Single and paired edits to a minibinder against phosphohistidine phosphatase

The target was phosphohistidine phosphatase from Halomonadaceae.

Target sequence: MSDRVMIMRHGKAKPGQPDADRELSERGCHDASRMGAWLAASLDEEWRRPLRVVASPFRRAQQTAILVAEPLGLTVETLELITPDDPVEPVIEWLLKHAAGTPWLLVSHMPLVGELTTRLVEGGRGQGMHFPTAAIASLEADVWAAGCARLSGFHTPADIS

Starting binder sequence: MENLTKEDQEFVALVKRRLAEADANGEDLREVAARLILEHGKPANPADGKKPEWLKEIEKALR

All structures and outcomes below were computed rather than measured, and real binding may differ.

Step 1. The starting binder, which served as the first reference, received A44D. Its loop residue A44 lay against target A145 and formed a backbone-to-backbone hydrogen bond with target A146. In short, much worse binding was predicted, and the edit was dropped. The variant could not be placed reliably on the target. A carboxylate pressed against an alanine would lose water without gaining a charged partner, which may have made this close approach costly.

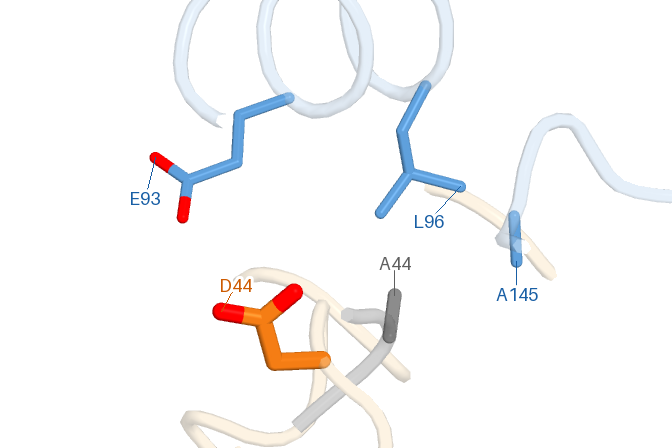
A44D superposed on the reference pose near target E93, L96 and A145, with the old side chain in gray, the new one in orange and target residues in blue. These views use one predicted model apiece and draw its polar contacts as dashes; a bond that most other predictions lack is treated as absent in the text.

Step 2. The edit was L38F, in the binder's second helix, where leucine rested on L96 and K97 of a target helix. If tested, the variant would be expected to fall far behind the reference, and it was not kept. No dependable binding arrangement emerged. Phenylalanine preserved the hydrophobic character, so its larger, flatter shape was the more likely difficulty.

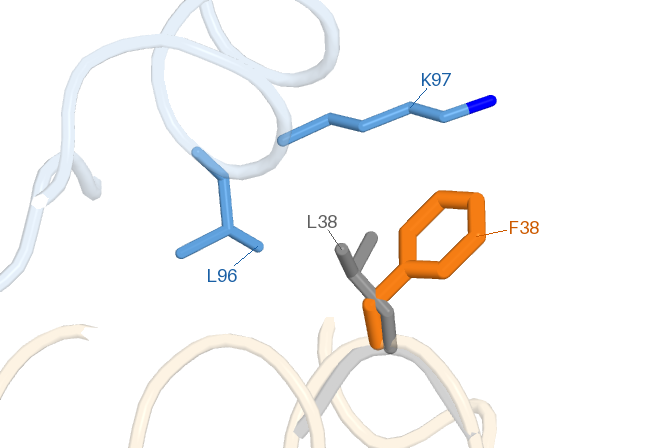
L38F superposed on the reference pose, beside target L96 and K97.

Step 3. E31T/E59K changed two binder glutamates: E31 in the second helix touched target A100, and E59 in the third touched target C148. For this pair, computed binding was far lower, and the reference stood. The position of the variant on the target was uncertain. Neither glutamate had formed a salt bridge with the target, so the contacts offered no clear explanation, and the two effects could not be separated.

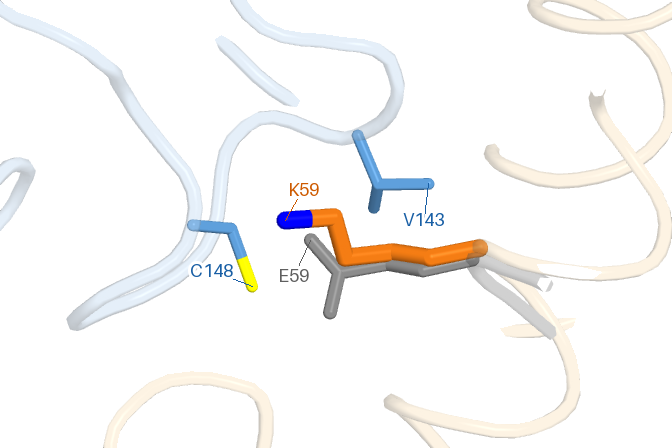
The E59K edit, with target V143 and C148.

Step 4. L62R replaced a leucine near the end of the binder's third helix that leaned on target D142. With this edit, the binder was predicted to bind much less avidly, and leucine was retained. The model gave no trustworthy complex. Although arginine can pair with aspartate, a nearby opposite charge does not guarantee a salt bridge, and the compact apolar side chain may have suited the space better.

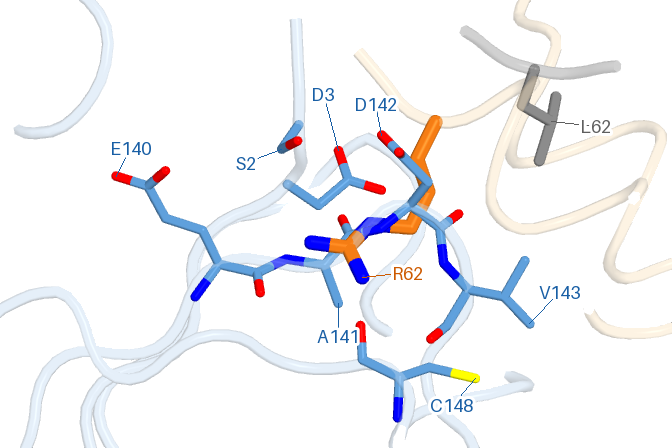
L62R superposed on the reference pose, among target residues including D3, E140, D142 and V143.

Step 5. R30Y altered the binder's second helix. R30 had hydrogen-bonded to the backbone of target M1, formed a salt bridge with target D3, and contacted target S2 and D142. On balance, the edit was a large predicted loss for binding and was discarded. No well-defined placement was found. Tyrosine can donate a hydrogen bond, but it probably could not replace a flexible, positively charged side chain between acidic residues.

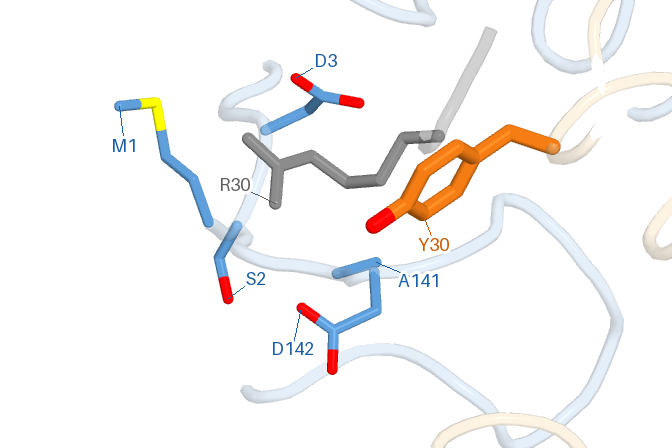
R30Y, with target M1, S2, D3, A141 and D142.

Step 6. A44V/K51V changed two residues in the binder's loop. A44 touched target A145 and shared a backbone hydrogen bond with target A146, while K51 hydrogen-bonded to the backbone of target G147 and touched target C148. In brief, better binding was predicted, and this variant became the reference. V44 kept the alanine's contacts and also reached target L96. V51 gave up the hydrogen bond and settled against target G147 and C148. Short, branched hydrocarbon side chains plausibly suited this largely apolar surface, although the gain could not be assigned to either edit alone.

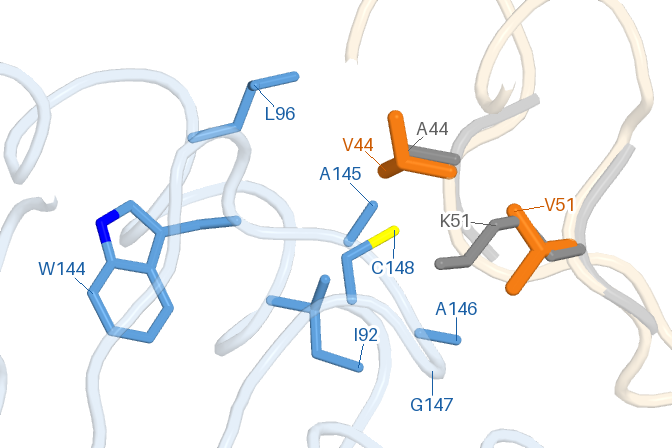
A44V/K51V, with target residues including L96, A145, A146, G147 and C148.

Step 7. A34F/L38N altered neighboring turns of the binder's second helix. In the reference, A34 only grazed target L96 and A100, and L38 lay on target L96 and K97. In a test, this pair would be expected to trail the reference by a wide margin, so neither edit was carried forward. The model did not settle on a credible complex. The ring at position 34 may have crowded the target helix, or the shorter, polar asparagine may have fitted poorly against L96, or both.

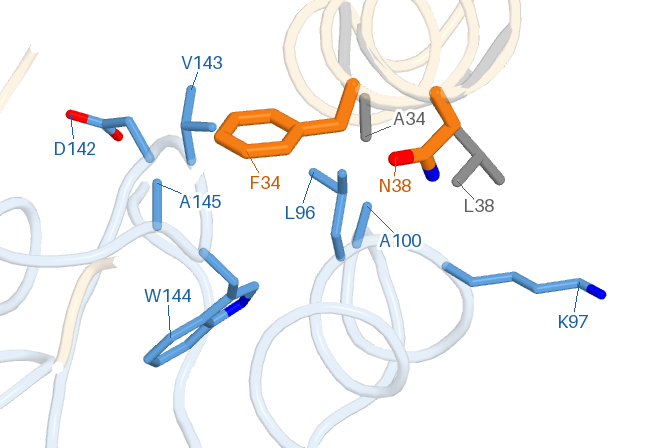
A34F/L38N superposed on the reference pose, near target residues including L96, K97, A100 and V143.

Step 8. E31K reversed the charge of a residue in the binder's second helix that contacted target A100. For this edit, predicted binding was higher, and the variant became the reference, now carrying E31K/A44V/K51V. K31 still touched A100 and made no salt bridge with the target, while binder I37 gained a contact with target V143. The lysine may have allowed the helix to seat differently, or its charge may have suited a target with several acidic residues nearby. Its direct contact did not explain the gain.

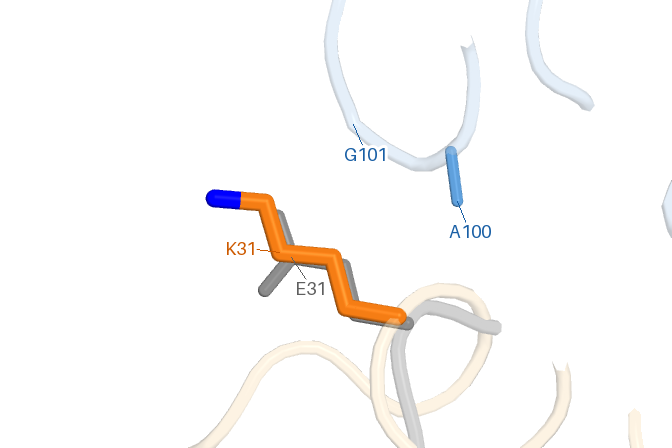
E31K, with target A100 and G101.

Step 9. G49P was made in the binder's loop, where glycine only brushed target E122 and G123. With proline there, the binder was expected to bind far less avidly, and the edit was rejected. P49 remained in marginal contact with those residues and with target G124. Elsewhere, binder I37 lost target V143, and binder N45 lost a hydrogen bond that it made to target R119 in the reference. Glycine permits backbone angles that proline cannot adopt, so a reshaped loop probably disturbed contacts beyond the edited site.

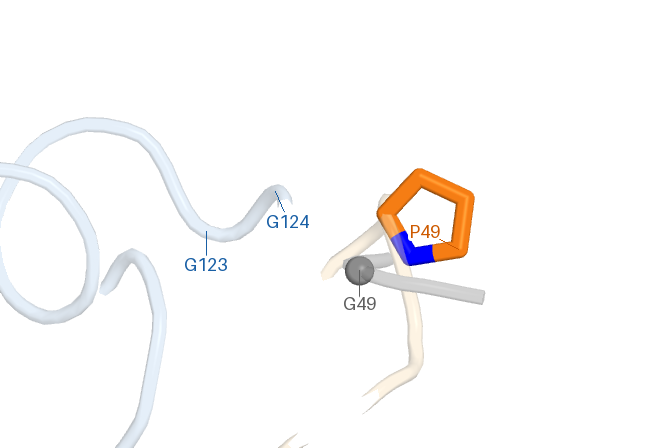
G49P, with target G123 and G124.

Step 10. L38K/L62F replaced two binder leucines, L38 against target L96 and K97, and L62 against target D142. Taken together, the edits were a large computed loss for binding, and the reference was unchanged. F62 still touched D142, whereas K38 kept only K97. Losing the hydrophobic contact with L96 and bringing two lysines together offered a plausible reason, though the phenylalanine may also have contributed.

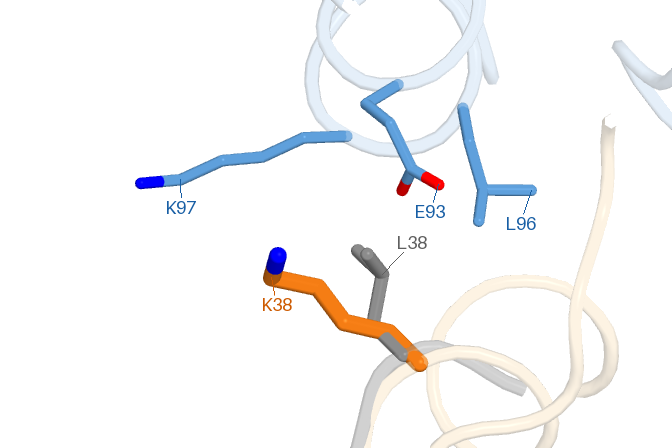
The L38K edit, with target E93, L96 and K97.

Step 11. R30Q replaced the binder arginine that, in this reference, hydrogen-bonded to the backbone of target M1 and formed a salt bridge with target D142. In short, the prediction was much worse binding, and arginine stayed. Q30 kept the hydrogen bond to M1 and made one to D142, but the salt bridge and the close packing with M1 were gone, as was the contact of binder I37 with target V143. Together with step 5, this suggested that hydrogen bonding alone could not substitute for the charge and reach of arginine.

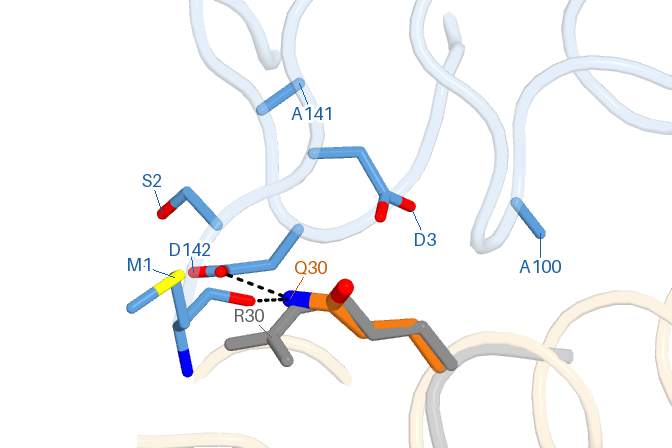
R30Q, with target residues including M1, S2, D3 and D142.

Step 12. V51A shortened the binder loop residue that sat against target G147 and C148. If tested, it would be expected to finish well behind the reference, and valine was kept. A51 made only glancing contact with target A146 and C148. The two methyl groups removed by this edit had probably filled the space between the loops. This supported valine over alanine, but did not establish how much K51V had contributed in step 6.

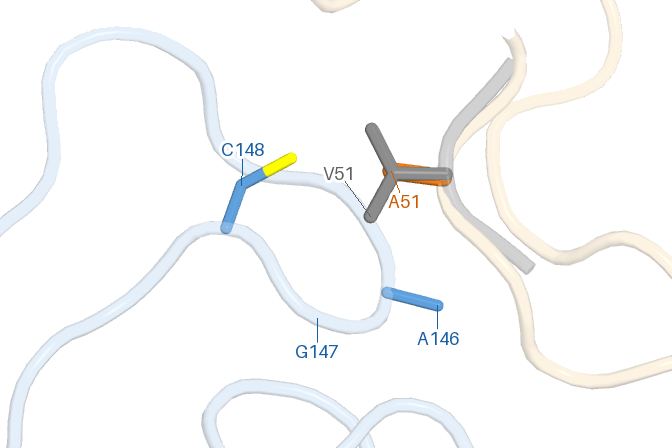
V51A, with target A146, G147 and C148.

Step 13. V44M changed the binder loop residue that touched target L96 and A145 and was hydrogen-bonded through its backbone to target A146. For this edit, modelled binding was much lower, and it was set aside. The variant had no reliable position on the target. Methionine is apolar but longer and more flexible than valine, and it may have been too large to let the two backbones meet.

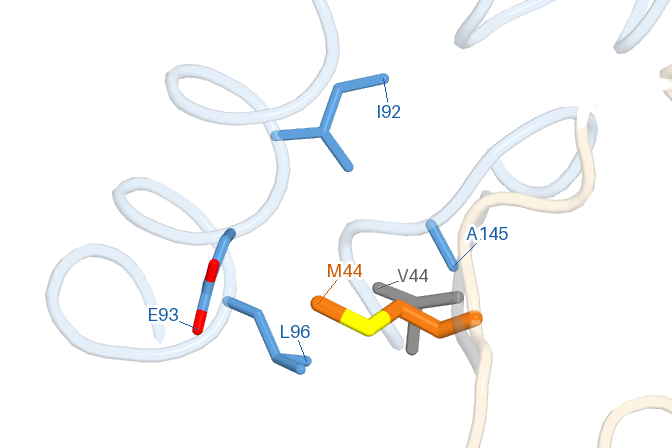
V44M, with target I92, E93, L96 and A145.

Step 14. V44W/N45F put aromatic residues at adjacent positions in the binder's loop. V44 contacted target L96, A145 and A146, while N45 touched target E89 and hydrogen-bonded to target R119. With both edits, the binder was predicted to bind far less avidly, and the reference was retained. W44 instead met target E89, I92 and E93, hydrogen-bonding to E93, and the backbone bond to A146 disappeared. F45 touched A146 and hydrogen-bonded to R119 through its backbone. Binder K42 gained a salt bridge with target E93 and binder P43 reached target I92 and E93, but binder V51 lost target C148 and binder L55 lost target V143. The bulkier loop appeared to have shifted toward the target helix, gaining contacts that did not compensate for those lost along the target loop.

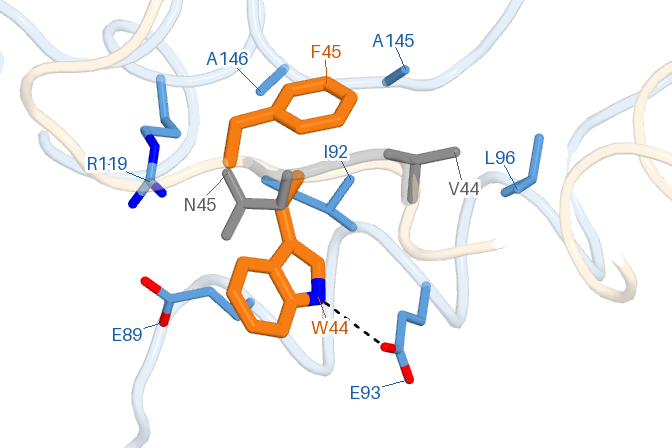
V44W/N45F, with target residues including E89, I92, E93, R119 and A146.

Step 15. I37L exchanged one isomer for another in the binder's second helix, where isoleucine contacted target V143. On balance, this was a predicted loss for binding, though not a large one, and it was not adopted. L37 touched target L96 instead of V143. With size and hydrophobicity essentially unchanged, the position of the branch probably determined which target residue was reached.

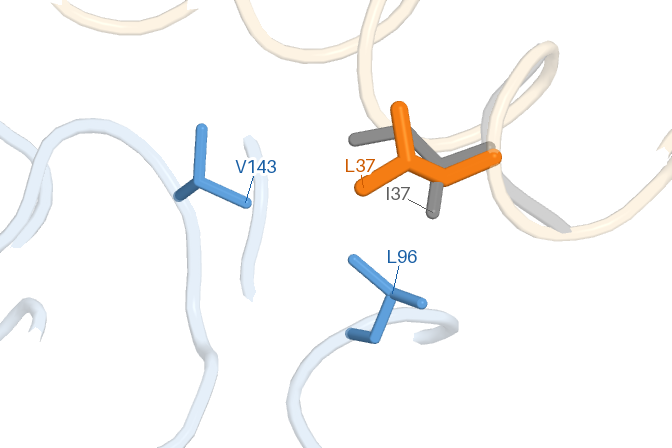
I37L, with target L96 and V143.

Step 16. R30F/A34V made two edits in the binder's second helix. R30 engaged target M1 and D142, and A34 lay at the edge of contact with target L96 and A100. In brief, much worse binding was expected, and both edits were dropped. No convincing complex was obtained. Removal of the arginine's polar interactions could have sufficed, in line with steps 5 and 11, so the effect of valine at position 34 remained unknown.

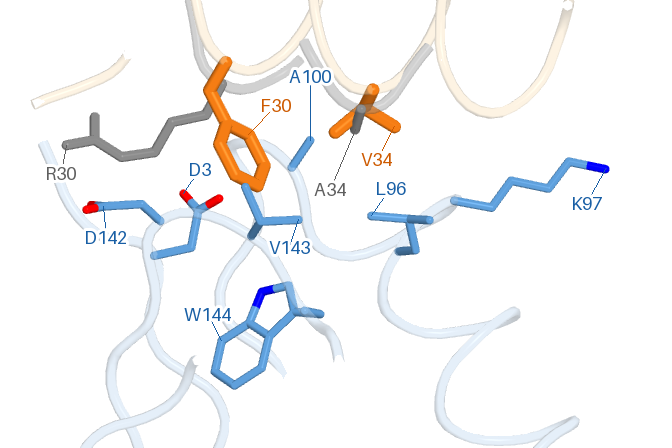
R30F/A34V, with target residues including D3, L96, A100 and D142.

Step 17. K31E/L38Y restored the binder's original glutamate next to target A100 and replaced the leucine lying on target L96 and K97. If tested, the pair would be expected to come out behind the reference, and it was not kept. E31 still touched A100, while Y38 contacted K97 but not L96. Undoing the edit from step 8 and losing L96 could each have contributed, so the cost of tyrosine itself was unresolved.

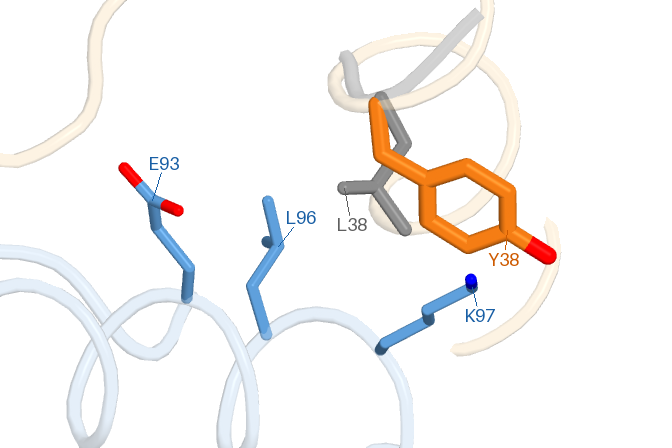
The L38Y edit, with target E93, L96 and K97.

Step 18. L38N/V44I changed two binder residues that both touched target L96, with L38 also contacting target K97, and V44 target A145 and A146. For this pair, predicted binding was far lower, and the reference stood. The binder was modelled in a different location. N38 met target I66, T75 and V76 and hydrogen-bonded to the backbone of target L74 and V76, while I44 touched target E77 and formed a backbone hydrogen bond with target T78. The move suggested a poorer fit at the original site rather than a useful alternative, and neither edit could be singled out.

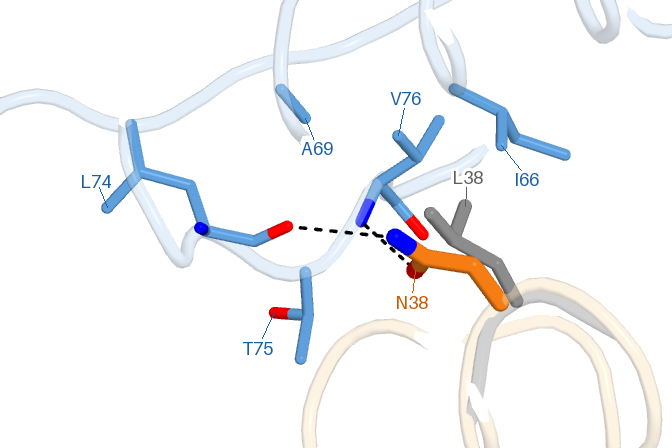
The L38N edit with the reference superposed on the variant, near target I66, A69, L74, T75 and V76.

The best design was the reference established in step 8, carrying E31K/A44V/K51V. It was predicted to bind much better than the starting binder, and its interface was modelled with confidence.

Final binder sequence: MENLTKEDQEFVALVKRRLAEADANGEDLRKVAARLILEHGKPVNPADGKVPEWLKEIEKALR

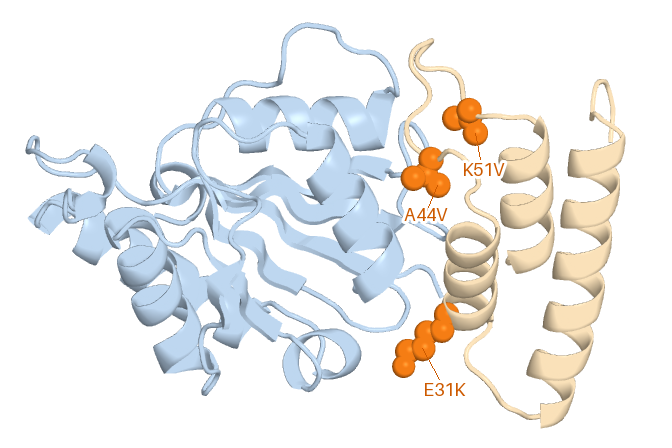
The final complex, with the target in pale blue, the binder in pale orange and the side chains that differ from the start as orange spheres.

The predictions favored compact hydrophobic side chains against target L96 and the loop from V143 to C148. On the binder, these were leucine at 38 against L96 and K97, isoleucine at 37 against V143, and valines at 44 and 51, with the backbone of 44 hydrogen-bonded to target A146. They also favored arginine at binder position 30 for target M1 and D142, lysine over glutamate at 31, leucine at 62 and a flexible glycine at 49. Binder N45, L55 and E59 completed the modelled interface, but none was varied alone. The predictions argued against a charged or long side chain at 44, phenylalanine at 38, alanine at 51, proline at 49, arginine at 62 and loss of the arginine at 30. At the apolar sites, matching shape appeared to matter more than adding hydrophobic bulk.